The starting design is an antibody Fv set against the guanine nucleotide exchange domain-containing protein of translation elongation factor EF1B beta/delta from Ignisphaera aggregans. All structures and binding outcomes here are computed, not measured.

Target: MYIQNIKREKYINIFVLLKESENLKDLIKIIDSICIPKLCKYDIKKSFIDNFIYIKVYSVASPLKDFKQEVEKALEKLKDYISWMKVEVIEVK

Starting design: VH: QVQLVQSGAEVKKPGASVKVSCKASGYLVRLAKIHWVRQAPGQGLEWMGRILLKFGDTKYAPRLQDRVTMTRDTSTSTVYMELSSLRSEDTAVYYCASLDTLLHYWGQGTTVTVSS VL: DVVMTQSPLSLPVTLGQPASISCKSSQSLLNDFWGNLLNWFQQRPGQSPRRLIYQVSNRDPGVPDRFSGSGSGTDFTLKISRVEAEDVGVYYCLQSVKSPYLFGQGTRLEIK

Predicted starting complex, target first:
């Protein structure tokens, strides 16, 4: 029996402009505090700007809108170290 | 392709202020930190501070923080460094620079001469 | 603040001989994503500074392979395997981990 699988990509994009590059460690700790207990995975992507960080979070079991809110709330702990941030829900059908 | 283009040379008297501009071209530089570094004749490089071009966050060297102000105009992608209460020891070449690992560029330098 | 200390401050070298410049930071320069954020700059007489080395050991485009960098944590070295006349100038180390971005004092390289 052949079943056609439709590829779907569901993930969260996190963009953060840090005030200092060294605050990346604090950002990673926040993401780990969410992903370790929830078993989500993430990749950190380089940019040309040392303190501009892109994180792709995938394998998220909970609804993406709820996860987005959880991430945004957790990142409030770093508000003094963040100049700008954006958390996007991506669902490609 | 990124360029940092600075305003022209300045001659000032002690007690005056100077304002040097640095126009950044290139899309990625708009998110960068723009640093100001000066060099007095025969001396080493002195970091003065930096400003995040898009959002305006600043950090200044402690030695200069009472006299230096950095601002920006996002519509023209230009940063400004203003140094007040000038002294003869402020005579230097003033550079703006992007000092990121993968985005590294220097302006051509602006000579500021402070003489009585 | 992360203080950068260079030695020697003056380095006379015979043409064709090696040169070595030390830079020590008061704190670790390790960044979890970028590694050690230590840069080396060259300033030839009468010219603007230019970067030679980033992330300890990576040469910028157009930098000759006689220049090499090494080190980790707090201790870093720039080496020139065979000094040429055009290498005359002042060399600076700089950390890009956090503000303030303090340069080392500079090492003046001269041909003796």
């Amino acid at each position: 029996m052949y079943i056609q699988n439709i590829k779907r990509e569901k993930y969260i994009n996190i963009f953060v402009l840090l005030k200092e590059s060294e605050n990346l460690k604090d950002l990673i700790k926040i993401i780990d505090s969410i992903c370790i207990p929830k078993l989500c995975k993430y990749d950190i992507k380089k940019s040309f700007i040392d303190n501009f960080i892109y994180i792709k979070v995938y394998s998220v079991a909970s609804p993406l809108k709820d996860f987005k809110q959880e991430v945004e709330k957790a990142l409030e702990k770093l508000k003094d170290y963040i100049s700008w941030m954006k958390v996007e829900v991506i669902e490609v059908k | 392709q990124v360029q940092l283009v600075q305003s022209g040379a300045e001659v000032k008297k002690p007690g005056a202020s100077v304002k040097v501009s640095c126009k950044a071209s290139g899309y990625l530089v708009r998110l960068a930190k723009i640093h100001w570094v000066r060099q007095a004749p025969g001396q080493g490089l002195e970091w003065m501070g930096r400003i995040l071009l898009k959002f305006g966050d600043t950090k200044y060297a402690p030695r200069l923080q009472d006299r230096v102000t950095m601002t920006r105009d996002t519509s023209t992608s230009t940063v400004y460094m203003e140094l007040s209460s000038l002294r003869s020891e402020d005579t230097a070449v003033y550079y703006c620079a992007s000092l990121d690992t993968l985005l590294h560029y220097w302006g051509q330098g602006t000579t500021v001469t402070v003489s009585s | 603040d992360v203080v950068m200390t260079q030695s020697p401050l003056s380095l006379p070298v015979t043409l064709g001989q090696p040169a070595s410049i030390s830079c020590k930071s008061s704190q670790s320069l390790l960044n979890d994503f970028w590694g050690n954020l230590l840069n080396w700059f060259q300033q030839r007489p009468g010219q603007s500074p230019r970067r030679l080395i980033y992330q300890v050991s990576n040469r910028d485009p157009g930098v000759p392979d006689r220049f090499s960098g090494s080190g980790s944590g707090t201790d870093f070295t720039l080496k020139i395997s065979r000094v040429e006349a055009e290498d005359v100038g002042v060399y600076y180390c700089l950390q890009s981990v956090k503000s303030p971005y303090l340069f080392g004092q500079g090492t003046r390289l001269e041909i003796k």

Binder residues are marked HC (heavy chain) or LC (light chain), and unmarked residues belong to the target. Numbering is sequential along each chain.

CDR-H3 sits on the target loop containing Phe48, Ile49 and Asp50, with help from CDR-H1. CDR-H2 covers Leu17, Ser83 and Trp84 on the strands and forms a salt bridge with Glu20. CDR-L1 lies against Leu24, Ile44 and Lys46, while CDR-L3 meets Glu20 and Glu22.

## Variant 1

What happens when HC F55G removes a ring from CDR-H2?

Prediction: The modelled interaction gets stronger. HC Phe55 covered Leu17, Ser83 and Trp84, whereas glycine only grazes Ser83, and HC Asp57 loses its hydrogen bond to that serine. However, HC Lys54 now meets Leu17, and CDR-H1 adds contacts with Phe48 and Ile49, so glycine may let the loops settle better. This becomes the working design.

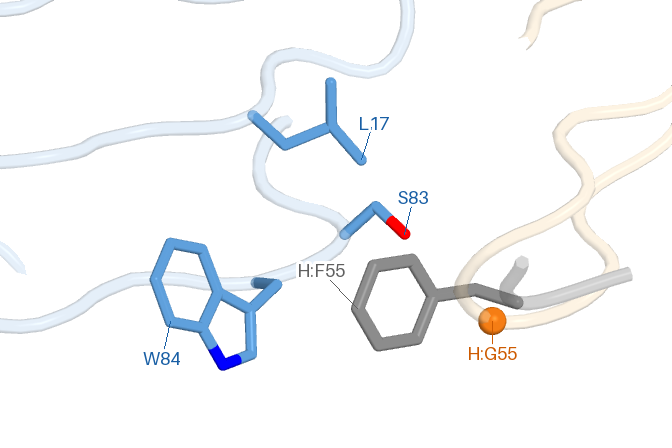
HC F55G beside Leu17, Ser83 and Trp84, with the old side chain gray, the new one orange and target residues blue. These views use one predicted model apiece and draw its polar contacts as dashes; some don't hold up in repeat predictions, and the text doesn't count them.

## Variant 2

How do HC L52N, L53I and H104R fare together with LC F33Y?

Prediction: A large predicted loss. HC Asn52 gains a hydrogen bond to Asn51 and LC Tyr33 reaches Ile28, while HC positions 53 and 104 stay off the target. The salt bridge from HC Asp57 to Lys19 and the backbone bond from HC Lys54 to Ser83 disappear, which may outweigh those gains.

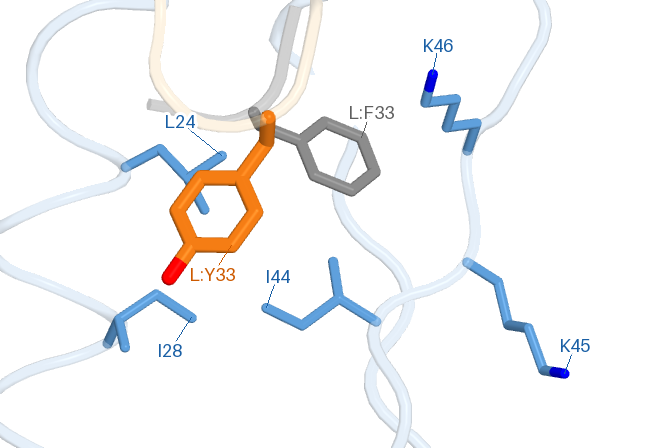
LC F33Y among Leu24, Ile28, Ile44 and Lys46.

## Variant 3

HC Asp100 lies close to Asp50, a like charge. What does HC D100Y do?

Prediction: This variant is expected to be a weaker binder. Tyrosine removes the repulsion and still rests on Ile49 and Asp50, but it gives up the hydrogen bond to the Asp50 backbone. That bond may matter more than relieving the charge.

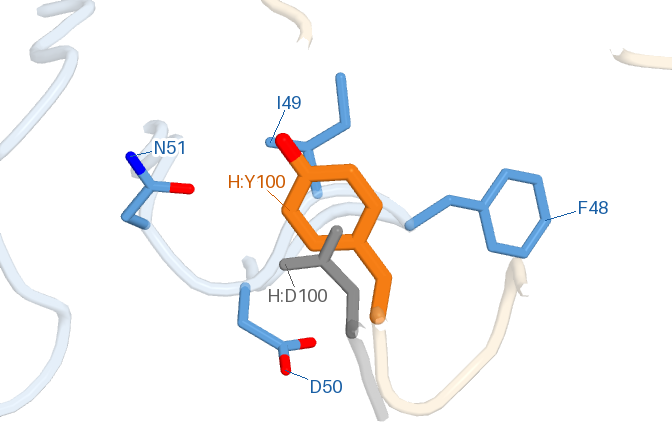
HC D100Y at the loop from Phe48 to Asn51.

## Variant 4

What follows from neutralizing a CDR-H2 acid with HC D57N?

Prediction: By the model, binding is less likely. Asparagine is similar in shape and stays against Lys19, but cannot form the salt bridge, suggesting that the charge itself is useful.

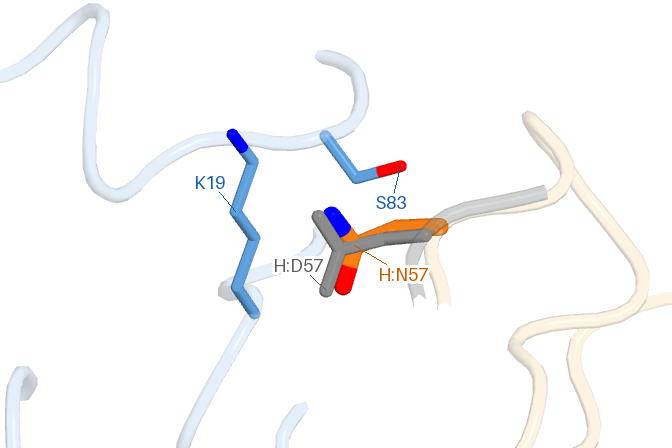
HC D57N near Lys19 and Ser83.

## Variant 5

How does CDR-H1 respond to HC K33H?

Prediction: The modelled interaction gets weaker. Histidine keeps the Asn51 contact and adds a hydrogen bond to the Lys19 backbone, but HC Tyr27 leaves Phe48 and HC Leu28 leaves Ile49. Fitting the ring may disturb the rest of the loop.

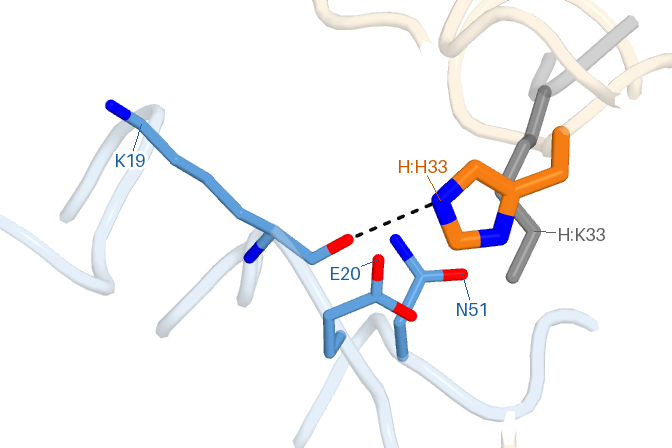
HC K33H beside Lys19, Glu20 and Asn51.

## Variant 6

What does HC T101R do opposite Asp50?

Prediction: Predicted binding is essentially unchanged. Arginine replaces threonine's side-chain hydrogen bond to Asp50 with a salt bridge and also bonds to the Ser47 backbone. Some packing on Phe48 and Ile49 is lost nearby, perhaps cancelling the benefit. The working design keeps threonine.

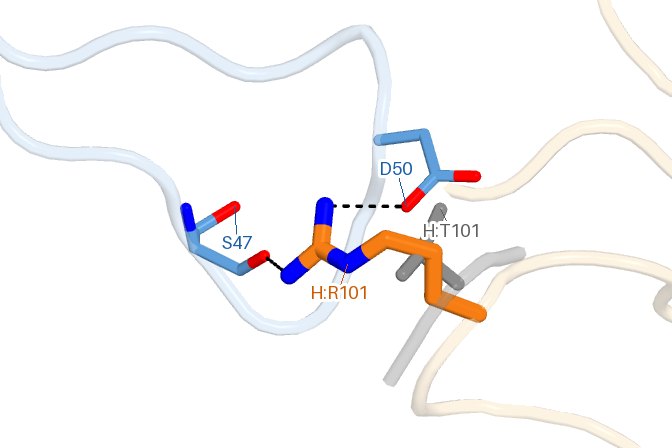
HC T101R with Ser47 and Asp50.

## Variant 7

What comes of combining HC D100N and L102Y with LC F33Y and L37R?

Prediction: The result is expected to be a stronger binder. HC Asn100 sheds the like charge, keeps the bond to the Asp50 backbone and adds one to the Phe48 backbone. HC Tyr102 stays on Phe48. LC Tyr33 gains Ile28 and a backbone hydrogen bond to Lys46. Where leucine made no lasting contact, LC Arg37 bonds to Ser21 and forms a salt bridge with Asp50.

Better charge matching around Asp50 is a plausible reason, though this variant cannot separate the substitutions. All four enter the working design.

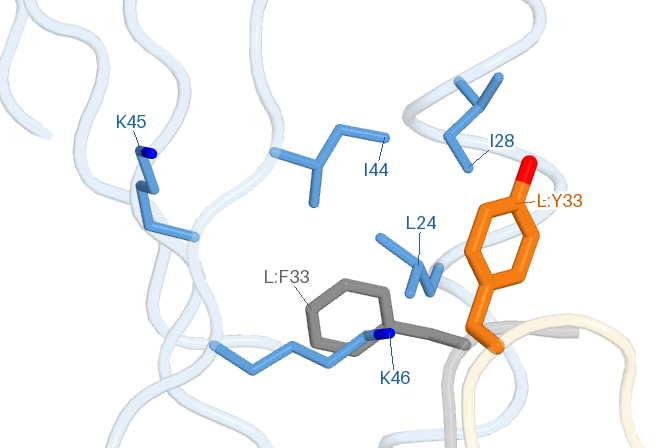
LC F33Y against Leu24, Ile28, Ile44 and Lys46.

## Variant 8

What is the effect of HC R50H and Y102H with LC R37S and S99G?

Prediction: A predicted loss. HC His50 offers Glu20 a hydrogen bond in place of a salt bridge, LC Ser37 reaches neither Ser21 nor Asp50, and LC Gly99 drops serine's bond to Glu20. HC His102 still meets Phe48. Losing positive partners for two target acids is a likely cause.

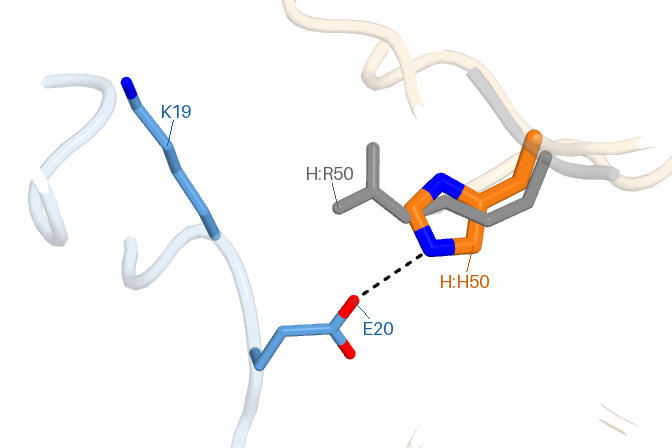
HC R50H near Lys19 and Glu20.

## Variant 9

What if HC Y102L alone restores the original leucine?

Prediction: The model makes this variant less likely to bind. Both residues lie on Phe48, so the contacts do not explain the difference, although an aromatic ring may suit that phenylalanine better. This isolated reversal supports tyrosine's place in the working design.

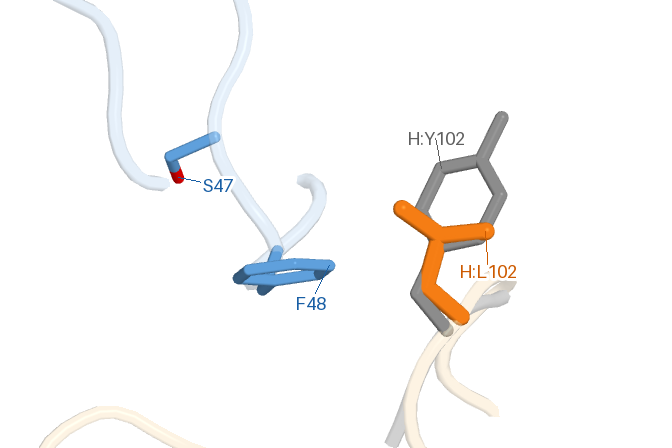
HC Y102L beside Ser47 and Phe48.

## Variant 10

How do HC K33G, L52T and Y102F perform with LC S99M?

Prediction: The modelled interaction gets much weaker. HC Gly33 loses lysine's Asn51 contact and its salt bridge to Glu20, and the bridge from HC Arg50 goes too. HC Thr52 bonds to Ser83, HC Phe102 keeps Phe48, and LC Met99 lies against Glu20, bonding through its own backbone. Leaving Glu20 without either positive partner probably contributes.

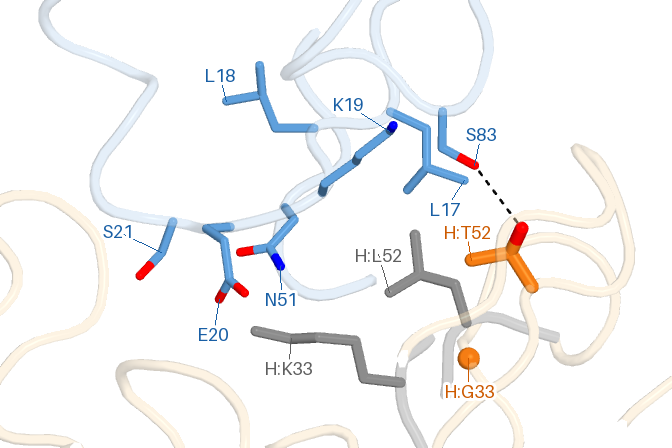
HC L52T and K33G with Leu17, Lys19, Glu20, Asn51 and Ser83.

## Variant 11

What do HC N100T, LC V97T and LC S99I do together?

Prediction: A much weaker binder is expected. HC Thr100 loses asparagine's bonds to the Phe48 and Asp50 backbones, and LC Ile99 puts hydrocarbon against Glu20 where serine made a hydrogen bond. LC position 97 remains marginal. The missing polar bonds seem the likeliest explanation.

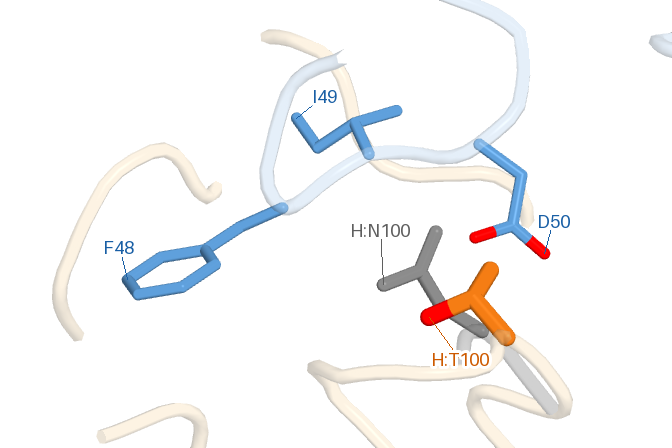
HC N100T at Phe48, Ile49 and Asp50.

## Variant 12

Where do HC D57N, N100S and Y102W lead?

Prediction: Binding is far less likely, by the model. The antibody cannot be placed reliably, so its new contacts are unknown. The substitutions alter the partners of Lys19 and the Phe48 to Asp50 loop at once, and HC D57N was already unfavorable alone.

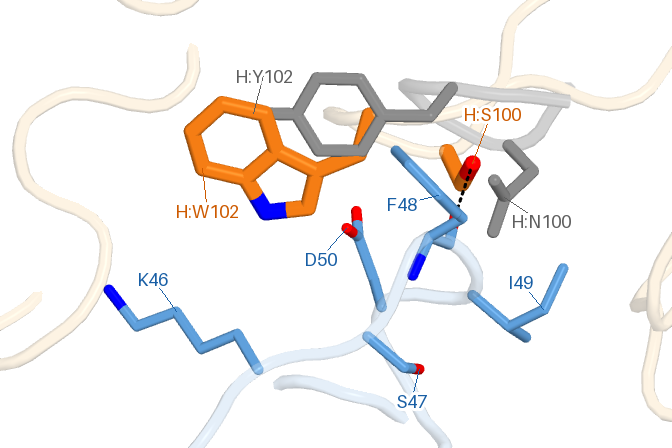
HC N100S and Y102W along the stretch from Lys46 to Asp50.

## Variant 13

What results from HC L31R, N100L and Y102D?

Prediction: The predicted loss is large, and the complex is too uncertain to interpret. In the working design, HC Leu31 covers Leu17, Ile49 and Phe52, and HC Tyr102 covers Phe48. Charges probably suit these hydrophobic surfaces poorly, and leucine cannot supply the side-chain hydrogen bonds of HC Asn100.

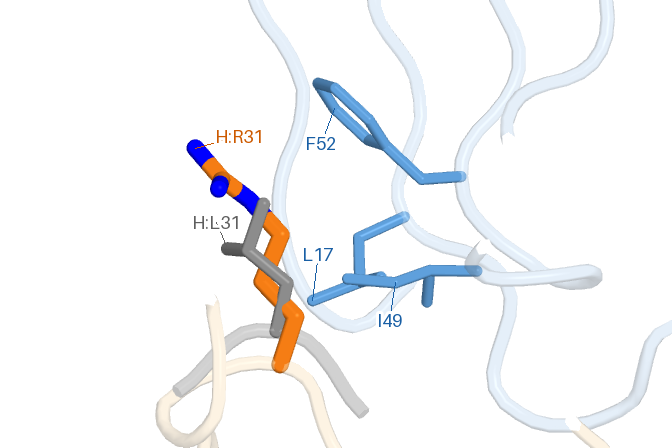
HC L31R with Leu17, Ile49 and Phe52.

## Variant 14

What does LC Y33K change in CDR-L1?

Prediction: It weakens the modelled interaction. Lysine still touches Leu24 and Ile28, but loses Ile44 and the backbone bond to Lys46. A broad ring likely fills this hydrophobic patch better than a flexible, charged chain.

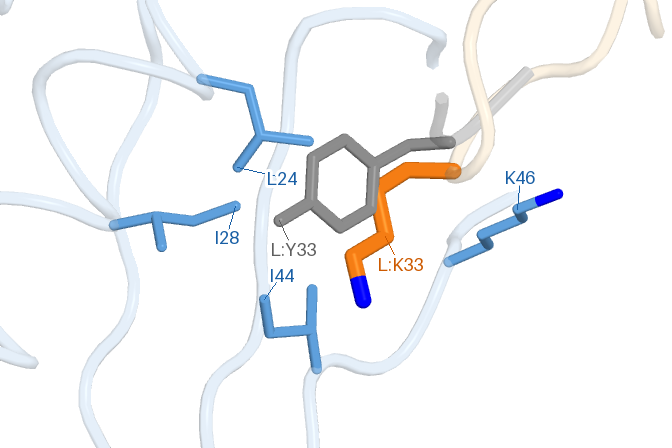
LC Y33K among Leu24, Ile28, Ile44 and Lys46.

## Variant 15

How does HC N100F fare on its own?

Prediction: It is expected to be a far weaker binder. Phenylalanine only brushes Asp50 and loses asparagine's bonds to the target backbone, while neighboring HC Thr101 also loses its bonds to Asp50. As with tyrosine earlier, a ring seems ill suited to a site that offers backbone hydrogen bonds.

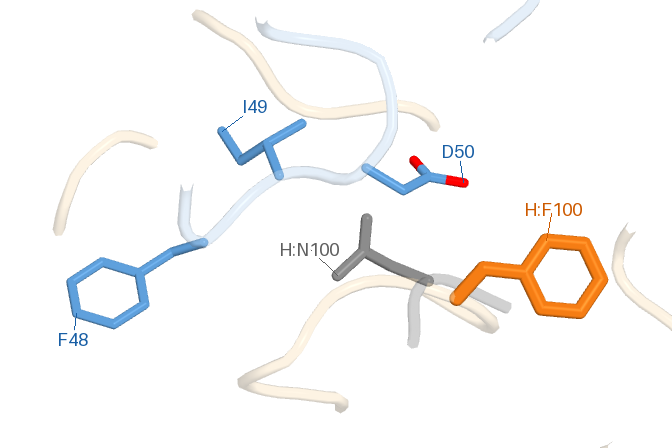
HC N100F beside Phe48, Ile49 and Asp50.

## Variant 16

What happens with HC K33N and L53P plus LC W34Y?

Prediction: A predicted gain. LC Trp34 only skimmed the target, whereas tyrosine rests on Ser21 and Leu24 and hydrogen-bonds to the Ser21 and Asp50 backbones. HC Asn33 trades the Glu20 salt bridge and Asn51 contact for a bond to the Lys19 backbone. HC Pro53 stays off the target but might stiffen CDR-H2. Their separate effects are unknown, and all three join the working design.

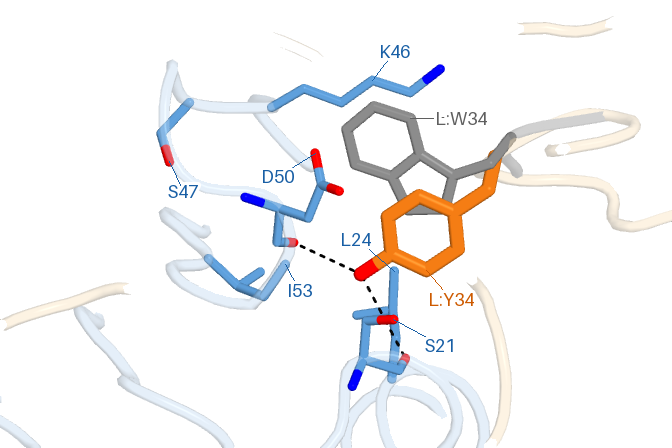
LC W34Y with Ser21, Leu24, Lys46 and Asp50.

## Variant 17

What do HC G55Y, N100P and Y102G do alongside LC Y34L?

Prediction: The model finds binding much less likely and gives no dependable arrangement. Proline and leucine lack the hydrogen-bonding side chains of HC Asn100 and LC Tyr34, glycine removes the ring on Phe48, and bulk returns to HC position 55. Any of these could contribute, and none is kept.

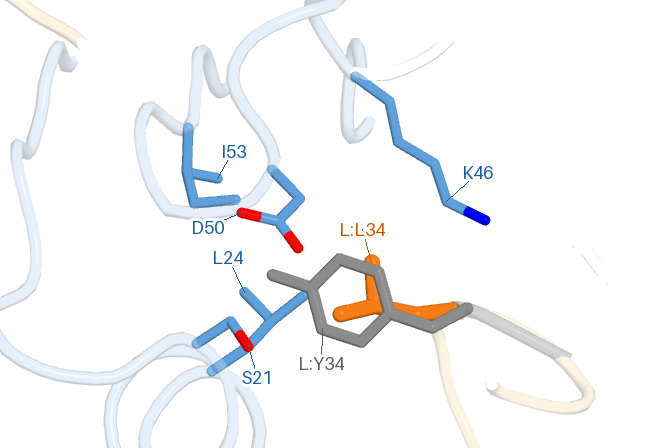
LC Y34L near Ser21, Leu24, Lys46 and Asp50.

## What the target wants

The best design overall is variant 16, which is expected to be a much stronger binder than the start. It carries HC K33N, L53P, F55G, D100N and L102Y, with LC F33Y, W34Y and L37R.

Final design: VH: QVQLVQSGAEVKKPGASVKVSCKASGYLVRLANIHWVRQAPGQGLEWMGRILPKGGDTKYAPRLQDRVTMTRDTSTSTVYMELSSLRSEDTAVYYCASLNTYLHYWGQGTTVTVSS VL: DVVMTQSPLSLPVTLGQPASISCKSSQSLLNDYYGNRLNWFQQRPGQSPRRLIYQVSNRDPGVPDRFSGSGSGTDFTLKISRVEAEDVGVYYCLQSVKSPYLFGQGTRLEIK

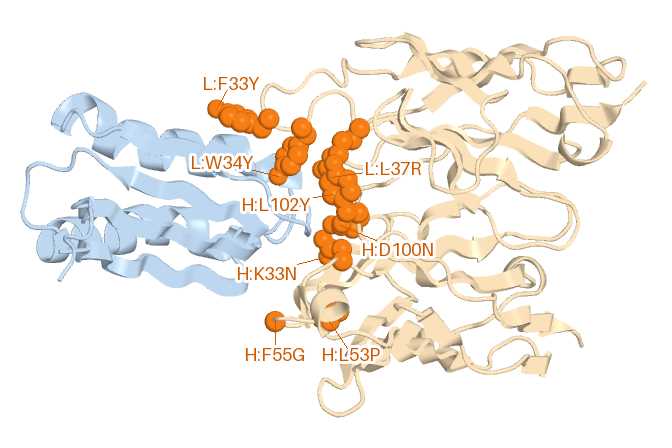
The final complex, with the target pale blue, the binder pale orange and side chains that differ from the start as orange spheres.

The predictions favor a close polar fit to the loop from Phe48 to Asp50. HC position 100 does best as asparagine, a compact, neutral amide that bonds to the loop's backbone, while HC Thr101 and positively charged LC Arg37 engage Asp50. Around them, the favored design places HC Tyr102 on Phe48, HC Leu31 on Leu17 and Ile49, and LC Tyr33 on Leu24, Ile28 and Ile44. LC Tyr34 links the Ser21 and Asp50 backbones. Several of these residues arrived in groups, so their individual worth is less certain.

At Lys19 and Glu20, the predictions favor opposite charges, HC Asp57 and HC Arg50 respectively, with a small hydrogen-bonding serine at LC position 99. They also prefer glycine to phenylalanine at HC position 55. They argue against rings at HC position 100, neutralizing HC Asp57, putting charges on the hydrophobic patches, and stripping Glu20 or Asp50 of positive partners.